# Shaping a minibinder against a hemerythrin-like domain

The surface the binder covers is a stretch of helices on a hemerythrin-like domain-containing protein from Pseudomonadota. It offers a mixture of charged, polar and oily side chains, and the 76-residue minibinder lays two of its own helices against it. All structures and shifts in binding described here come from computation, not from experiment.

Target sequence: MTVSDWNTQTQDHLIDHLLARYHARHREQLPELVRMASRVEQVHGQHLQCPNGLADLLLDMQQELESHMLKEEQVLFPMLQMGMGPQASTPIQVMRYEHDQHAEALEQLLSLTNQITPPAEACNTWRSLYRELSAFHADLREHIRLENDILFARAAPSLAAARA

Starting binder: QSKSKREEKRELDELMFEFFRLAREQAKKVNPELYMELFAEFWALLMEAAHSSDIEDIIKAKKAIREAIEALEKLQ

Predicted structure:
Amino acid sequence: MTVSDWNTQTQDHLIDHLLARYHARHREQLPELVRMASRVEQVHGQHLQCPNGLADLLLDMQQELESHMLKEEQVLFPMLQMGMGPQASTPIQVMRYEHDQHAEALEQLLSLTNQITPPAEACNTWRSLYRELSAFHADLREHIRLENDILFARAAPSLAAARA
Amino acid sequence: QSKSKREEKRELDELMFEFFRLAREQAKKVNPELYMELFAEFWALLMEAAHSSDIEDIIKAKKAIREAIEALEKLQ
């Protein structure tokens, strides 16, 4: 099943997908990304194109994403699975706001890394970091899209209209 | 935001997740829909405080959730 087909799937199938494909995946991605960014900054800190500040940004993102995902897992998704979409309007608004903050962090990530473009002289570790950053960036964008545009929009349609 | 405010937000998060764990245990016994409605209302207040420009709002929210945890523990 492709990501583009999620509009035709049940809410429960979409939630299972979000948990397995994105929530679990981000928990795997972020510790390694932080480690690699720290190493690149440590070794290449004097290079004009070094993404100084990237490890700190990723640590902040890791903390915010973990808090965000736990709120969805412990409260919001169970509410939706019990058919309490109308009652979830406030939690959904909070999650959409936090998604905006995640998107802003992704823009900072792109700025620090010149659109995730390694310099010509980048070593293998630096190139591996940017490959994994590209995967993480794409994963988080799609994660946010599925939640905002499909899951939350179907659960609370009036909020989706107001948000646009 | 200041380093002190960031620490207060992190501690608020930790207290909130402890509250969620305890409240889930209670909800399994009593009424999951009631728990979710009470939590949604409490969540709105906590998030407004967590996103406040005033660190004292965060400190006040921590006190409120600590008291809620104590109340839940007495129901155990």

Each step changes the template, meaning the best design so far. Every residue named with a number of 60 or above is the target's, and all the others are the binder's.

## Lys9Arg/Trp43Phe/His51Tyr

What comes of one new arginine and two exchanged rings? Predicted binding is much stronger, and this becomes the template. On the binder's first helix, Arg9 forms a salt bridge to the target's Glu64, where lysine had no steady partner. Nearby, Arg6 gains a bridge to Glu64 and Arg10 one to Asp60.

On the second helix, Phe43 keeps the tryptophan's contacts with Lys71, Val75 and Pro91 but loses Met95. Tyr51 still lies against Tyr97, and adds Val94 and a hydrogen bond to Glu98. Any of the three changes could contribute.

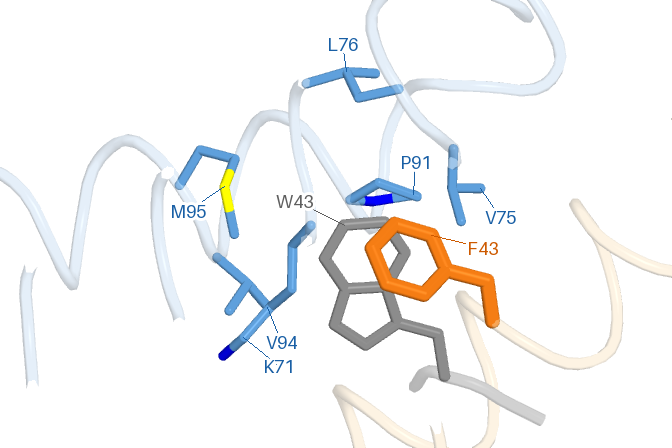
Trp43Phe beside Lys71, Val75, Pro91 and Met95, with the old side chain gray, the new one orange and target residues blue. Each close-up shows one of several predicted models, with close polar atoms joined by dashes; some don't hold up in repeat predictions, and the text doesn't count them.

## Arg10Gln/Glu37Gln

Can glutamine stand in for two charged residues? The modelled interaction gets much weaker. Arg10 bridged the target's Asp60 and Glu64 and hydrogen-bonded to Gln63, whereas neutral Gln10 holds nothing steadily. Gln37 only grazes Met84, which glutamate rested on. The lost charge pairs are the likelier cause.

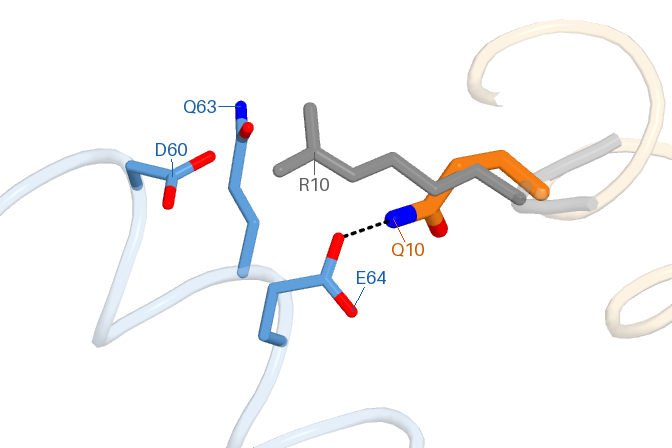
Arg10Gln near the target's Asp60, Gln63 and Glu64.

## Glu33Ala/Ala40Met/Ala44Gln

What if one side chain on the second helix shrinks and two grow? The design is predicted to bind worse. Met40 adds the target's Met84 and Gln87 to alanine's contact with Met79. However, Ala33 lets go of Met82, and Gln44 keeps Thr90 but loses Pro91. Those losses may outweigh the gain.

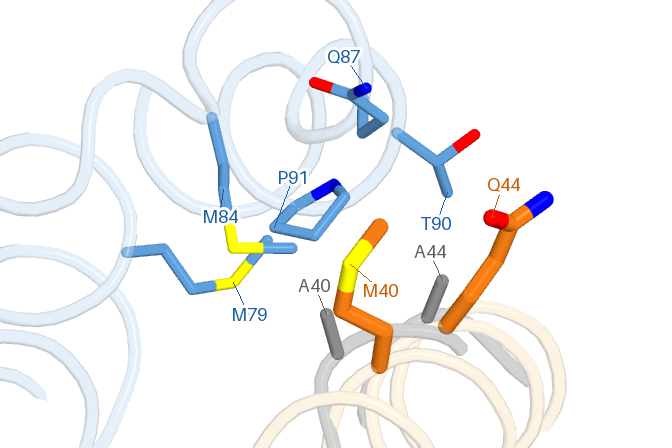
Ala40Met and Ala44Gln with the target's Met79, Met84, Gln87, Thr90 and Pro91.

## Glu33Val/Tyr51Trp

How do a valine and a larger ring fare? Predicted binding is far weaker. Val33 touches the target's Met82 just as glutamate did. Trp51 stays on Tyr97 and picks up Gln93, but gives up Val94 and Glu98, including the hydrogen bond. Binder Arg6 and Arg10 also lose a salt bridge each, so the cost may be spread across the interface.

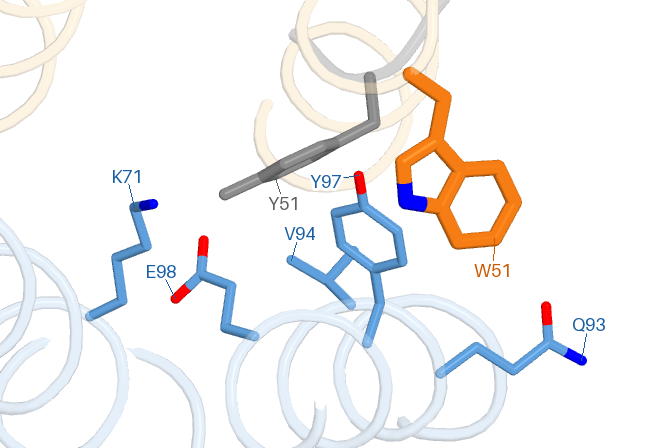
Tyr51Trp among the target's Gln93, Val94, Tyr97 and Glu98.

## Asp13Glu/Ala40His

What do a longer acid and a histidine bring? The modelled interaction gets much stronger, and both changes enter the template. Glu13 preserves aspartate's hydrogen bond to the target's Ser67 and salt bridge to Lys71, though it approaches the like-charged Glu98. His40 extends from Met79 to Met84 and Gln87. Met40 reached those same residues in a design that scored worse, so this list of contacts cannot by itself explain the gain.

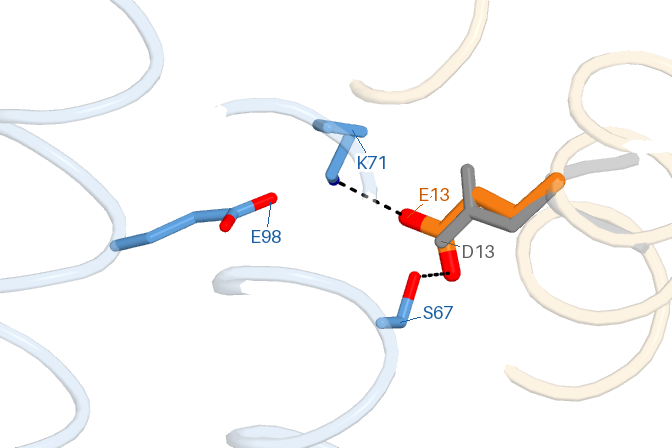
Asp13Glu with the target's Ser67, Lys71 and Glu98.

## Phe39Val/Ala44Ile

What happens with two branched, oily side chains on the second helix? This design is predicted to bind better and takes over as the template. Val39 meets the target's Val75, where phenylalanine had no lasting contact. Ile44 keeps Thr90 and loses Pro91. Binder His40 leaves Met84, settles against Pro91 and hydrogen-bonds to the backbone of Gln87, which suggests that the helix seats more snugly.

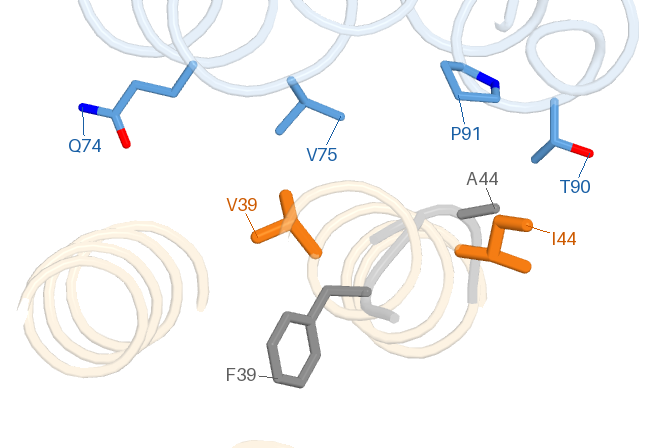
Phe39Val and Ala44Ile near the target's Val75, Thr90 and Pro91.

## Arg9Tyr/Arg10His/Glu37Gly

Can rings replace two arginines, with a glycine added elsewhere? Predicted binding becomes much weaker. Tyr9 loses the salt bridge to the target's Glu64 and merely brushes Glu98. His10 retains one hydrogen bond to Glu64 from arginine's whole network. Position 37 has no steady contact either way, though glycine can loosen a helix. The binder shifts, and its Met36 leaves Pro78 and Met82.

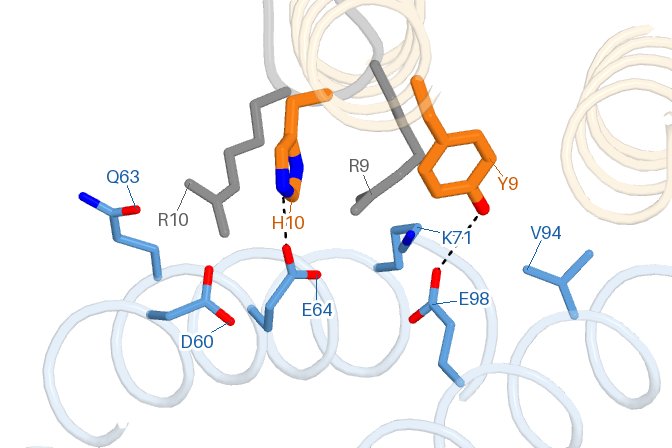
Arg9Tyr and Arg10His with the target's Asp60, Gln63, Glu64 and Glu98.

## Phe20Ile/Met47Gln

How does the interface take a smaller hydrophobe and a new amide? The modelled interaction gets weaker. Phe20 rested on the target's Val75, which the shorter Ile20 hardly reaches. Gln47 keeps methionine's contacts with Lys71 and Val94 and adds a hydrogen bond to Lys71. That points, tentatively, to the missing ring.

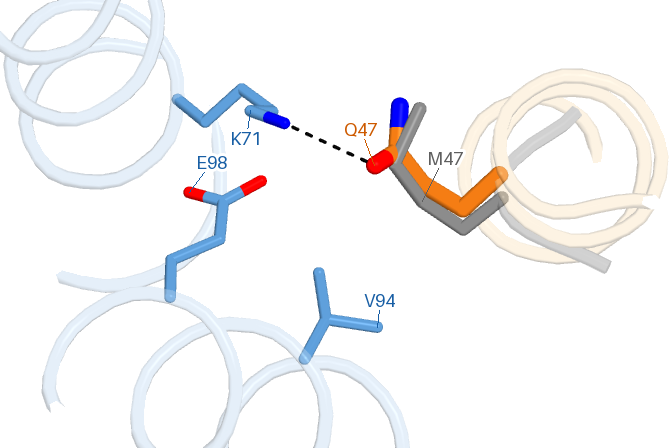
Met47Gln beside the target's Lys71, Val94 and Glu98.

## Arg6Met/Glu13Met

What if two charges on the first helix become methionines? The binder is predicted to bind far worse, and its position on the target becomes too uncertain to read new contacts. Arg6 had bridged Asp60 and Glu64, while Glu13 held Ser67 and Lys71. Methionine cannot form salt bridges, so two anchors probably disappear together.

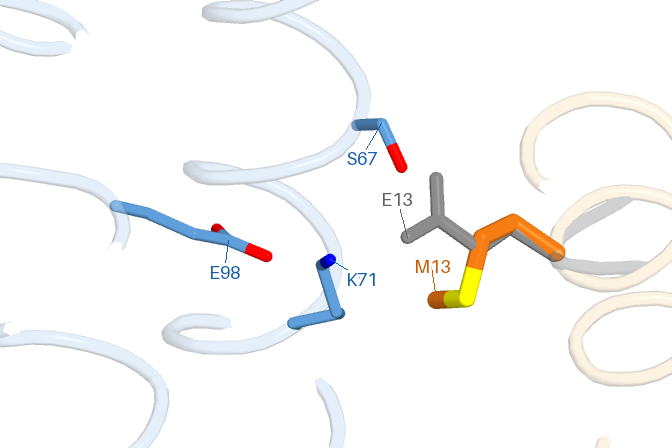
Glu13Met, with the variant laid onto the template's pose, near the target's Ser67, Lys71 and Glu98.

## Arg6Gln/Phe17Tyr/Glu37Asp

Where do an amide, an added hydroxyl and a shorter acid lead? Predicted binding is much weaker. Tyr17 keeps phenylalanine's place on the target's Ser67, Leu70 and Lys71, and even adds hydrogen bonds to Ser67. Asp37 just skims Met84. Gln6, though, loses the bridges to Asp60 and Glu64, and the new hydrogen bonds apparently cannot compensate.

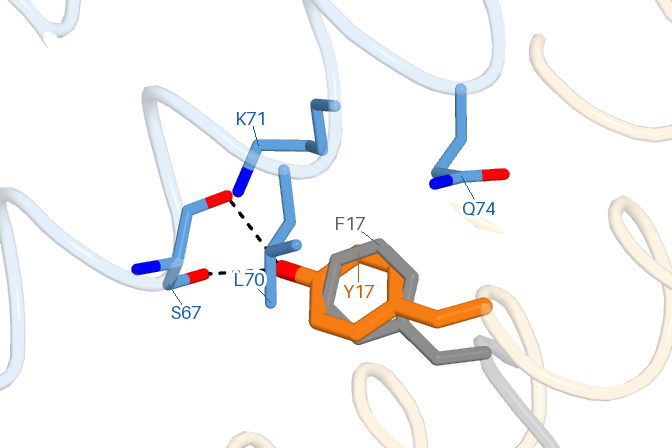
Phe17Tyr against the target's Ser67, Leu70, Lys71 and Gln74.

## Arg6Gln/Arg10Thr

Do neutral polar groups serve in place of these arginines? The modelled interaction gets far weaker. Gln6 scarcely meets the target's Glu64, and Thr10 finds no steady partner. Both positions lose their bridges to Asp60 and Glu64. With nothing else changed, this is the clearest sign that the acidic patch favors long, positive side chains.

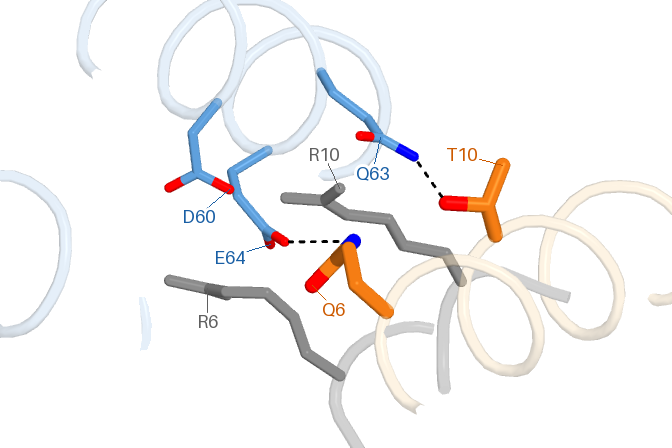
Arg6Gln and Arg10Thr facing the target's Asp60, Gln63 and Glu64.

## Arg10Met/Met36Leu/Ile44Arg

Suppose the first helix gives up an arginine and the second gains one, along with a leucine? The result is predicted to bind much worse. Met10 lies along the target's Gln63, Glu64 and Ser67 without salt bridges. Leu36 trades Pro78 and Met82 for Gln87, and Arg44 nearly loses Thr90. All three positions give something up, so the cause may be shared.

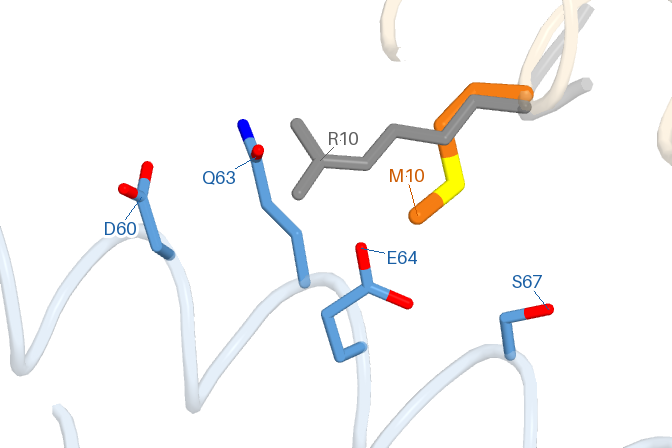
Arg10Met with the target's Asp60, Gln63, Glu64 and Ser67.

## Ala23Leu/Lys29Pro/Glu33Tyr

What follows from a leucine and a proline in the first helix, and a tyrosine in the second? Predicted binding is stronger, and all three join the template. Positions 23 and 29 have no steady target contact before or after. Tyr33 rests on the target's Met82, as glutamate did, and binder Glu13 now also lies against Lys71. A ring may suit methionine better than an acid does, but the contacts explain little here.

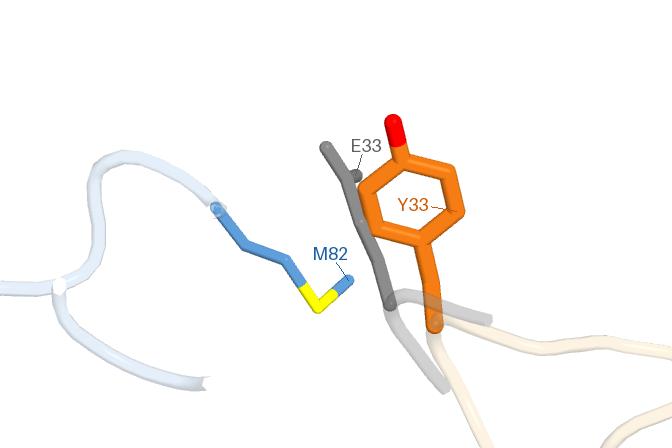
Glu33Tyr next to the target's Met82.

## Leu38Ile/Met47Gln

How does glutamine at 47 behave with a different companion? Predicted binding is about the same, and the template stays. Neither residue at 38 holds the target. Gln47 again keeps Lys71 and Val94 and hydrogen-bonds to Lys71. It seems tolerated, which adds to the suspicion that Phe20Ile caused the earlier drop.

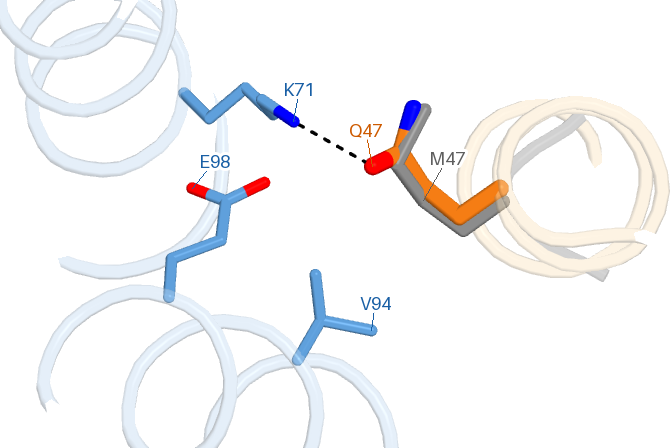
Met47Gln with the target's Lys71, Val94 and Glu98.

## Phe17Leu/Phe20Gly

What happens when both phenylalanines of the first helix are replaced? The modelled interaction gets much weaker, with no reliable placement for the binder. Phe17 had covered the target's Ser67, Leu70 and Lys71, and Phe20 had covered Val75. Leucine is smaller and glycine has no side chain, so much of that packing is probably gone.

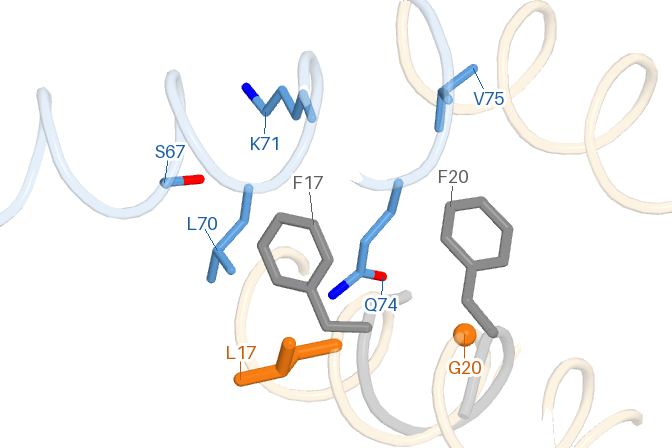
Phe17Leu and Phe20Gly, laid onto the template's pose, near the target's Ser67, Leu70, Lys71 and Val75.

## Arg9Glu/Phe43Tyr

What do a reversed charge and an extra hydroxyl do? The design is predicted to bind far worse. Glu9 loses the bridge to the target's Glu64 and would be expected to repel it. Binder Arg10 also lets go of Asp60. Tyr43 keeps Lys71, Val75 and Pro91 but loses Val94, so both changes may cost something.

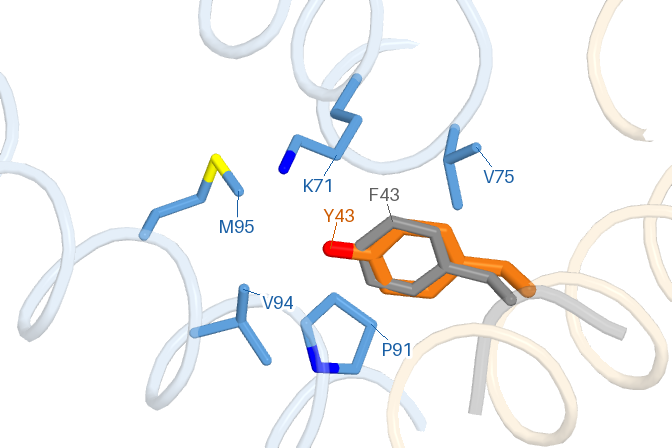
Phe43Tyr among the target's Lys71, Val75, Pro91 and Val94.

## Arg10Trp/Phe17Lys/Tyr33Ser

Suppose a ring appears at 10 while those at 17 and 33 go? Predicted binding is much weaker. Trp10 touches the target's Gln63 and hydrogen-bonds to Glu64, but forms no salt bridge. Lys17 retains only Leu70 of phenylalanine's three partners, and Ser33 loses Met82. Both charge pairing and packing appear to suffer.

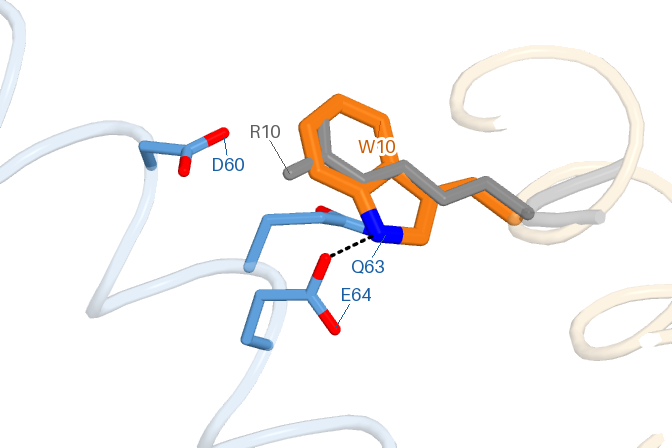
Arg10Trp facing the target's Asp60, Gln63 and Glu64.

## Arg10Met/Phe17Trp/Met36Tyr

How do two bulkier rings fare alongside methionine at 10? The modelled interaction gets far weaker. Trp17 keeps the target's Leu70 and Lys71, trading Ser67 for Gln74 and Val75. Met10 touches Glu64 and Ser67 but again lacks the salt bridges. Tyr36 holds only Met82, whereas flexible methionine also reached Val75, Pro78, Met79 and Met84. A rigid ring may fit that uneven patch poorly.

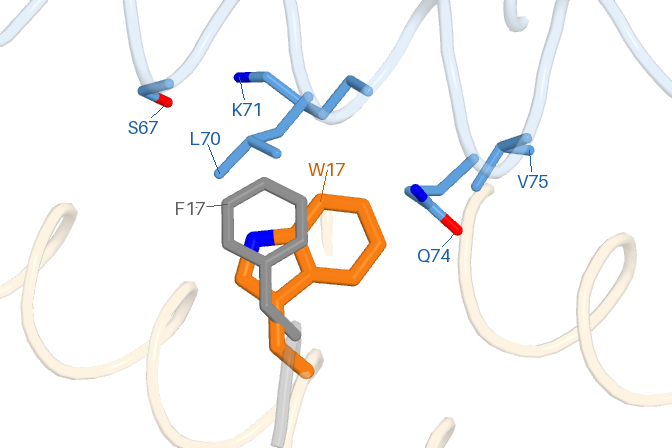
Phe17Trp with the target's Ser67, Leu70, Lys71, Gln74 and Val75.

## The resulting design

The best design is the template formed by Ala23Leu/Lys29Pro/Glu33Tyr, which also carries Lys9Arg/Trp43Phe/His51Tyr, Asp13Glu/Ala40His and Phe39Val/Ala44Ile. It is predicted to bind far better than the starting binder, with a confidently modelled interface.

Final binder: QSKSKREERRELEELMFEFFRLLREQAKPVNPYLYMELVHEFFILLMEAAYSSDIEDIIKAKKAIREAIEALEKLQ

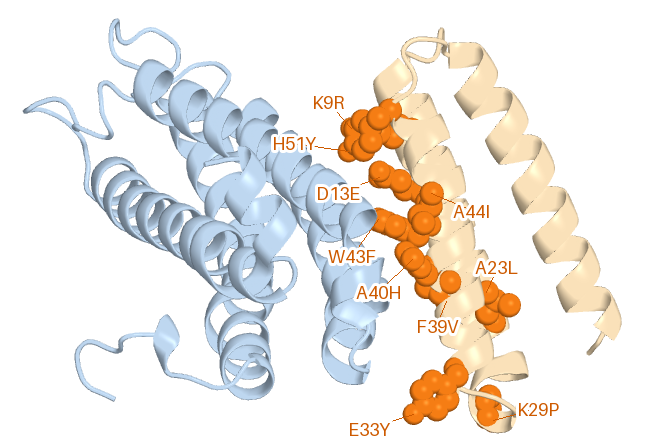
The whole complex, with the target pale blue, the binder pale orange and side chains that differ from the start as orange spheres.

## What this target wants

Because changes came in groups, preferences at single positions remain inferences. On the binder's first helix, the predictions favor arginines at 6, 9 and 10, facing the target's Asp60 and Glu64. They also favor an acid at 13 for Ser67 and Lys71, and phenylalanines at 17 and 20 over Leu70, Lys71 and Val75.

On the second helix, they favor Tyr33 and a flexible Met36 against the target's methionine-rich patch, with a small hydrophobe at 39 for Val75. His40 serves Gln87 and Pro91, Phe43 spans Val75, Pro91 and Val94, and Ile44 meets Thr90. Position 47 seems to accept methionine or glutamine, while tyrosine at 51 both lies on Tyr97 and hydrogen-bonds to Glu98.

The predictions argue against neutralizing or reversing the arginines, shrinking the phenylalanines at 17 and 20, and placing bulkier rings at 17, 36 or 51. Above all, they favor keeping the salt bridges to Asp60 and Glu64, since no design that replaced one of the three arginines made up the loss elsewhere.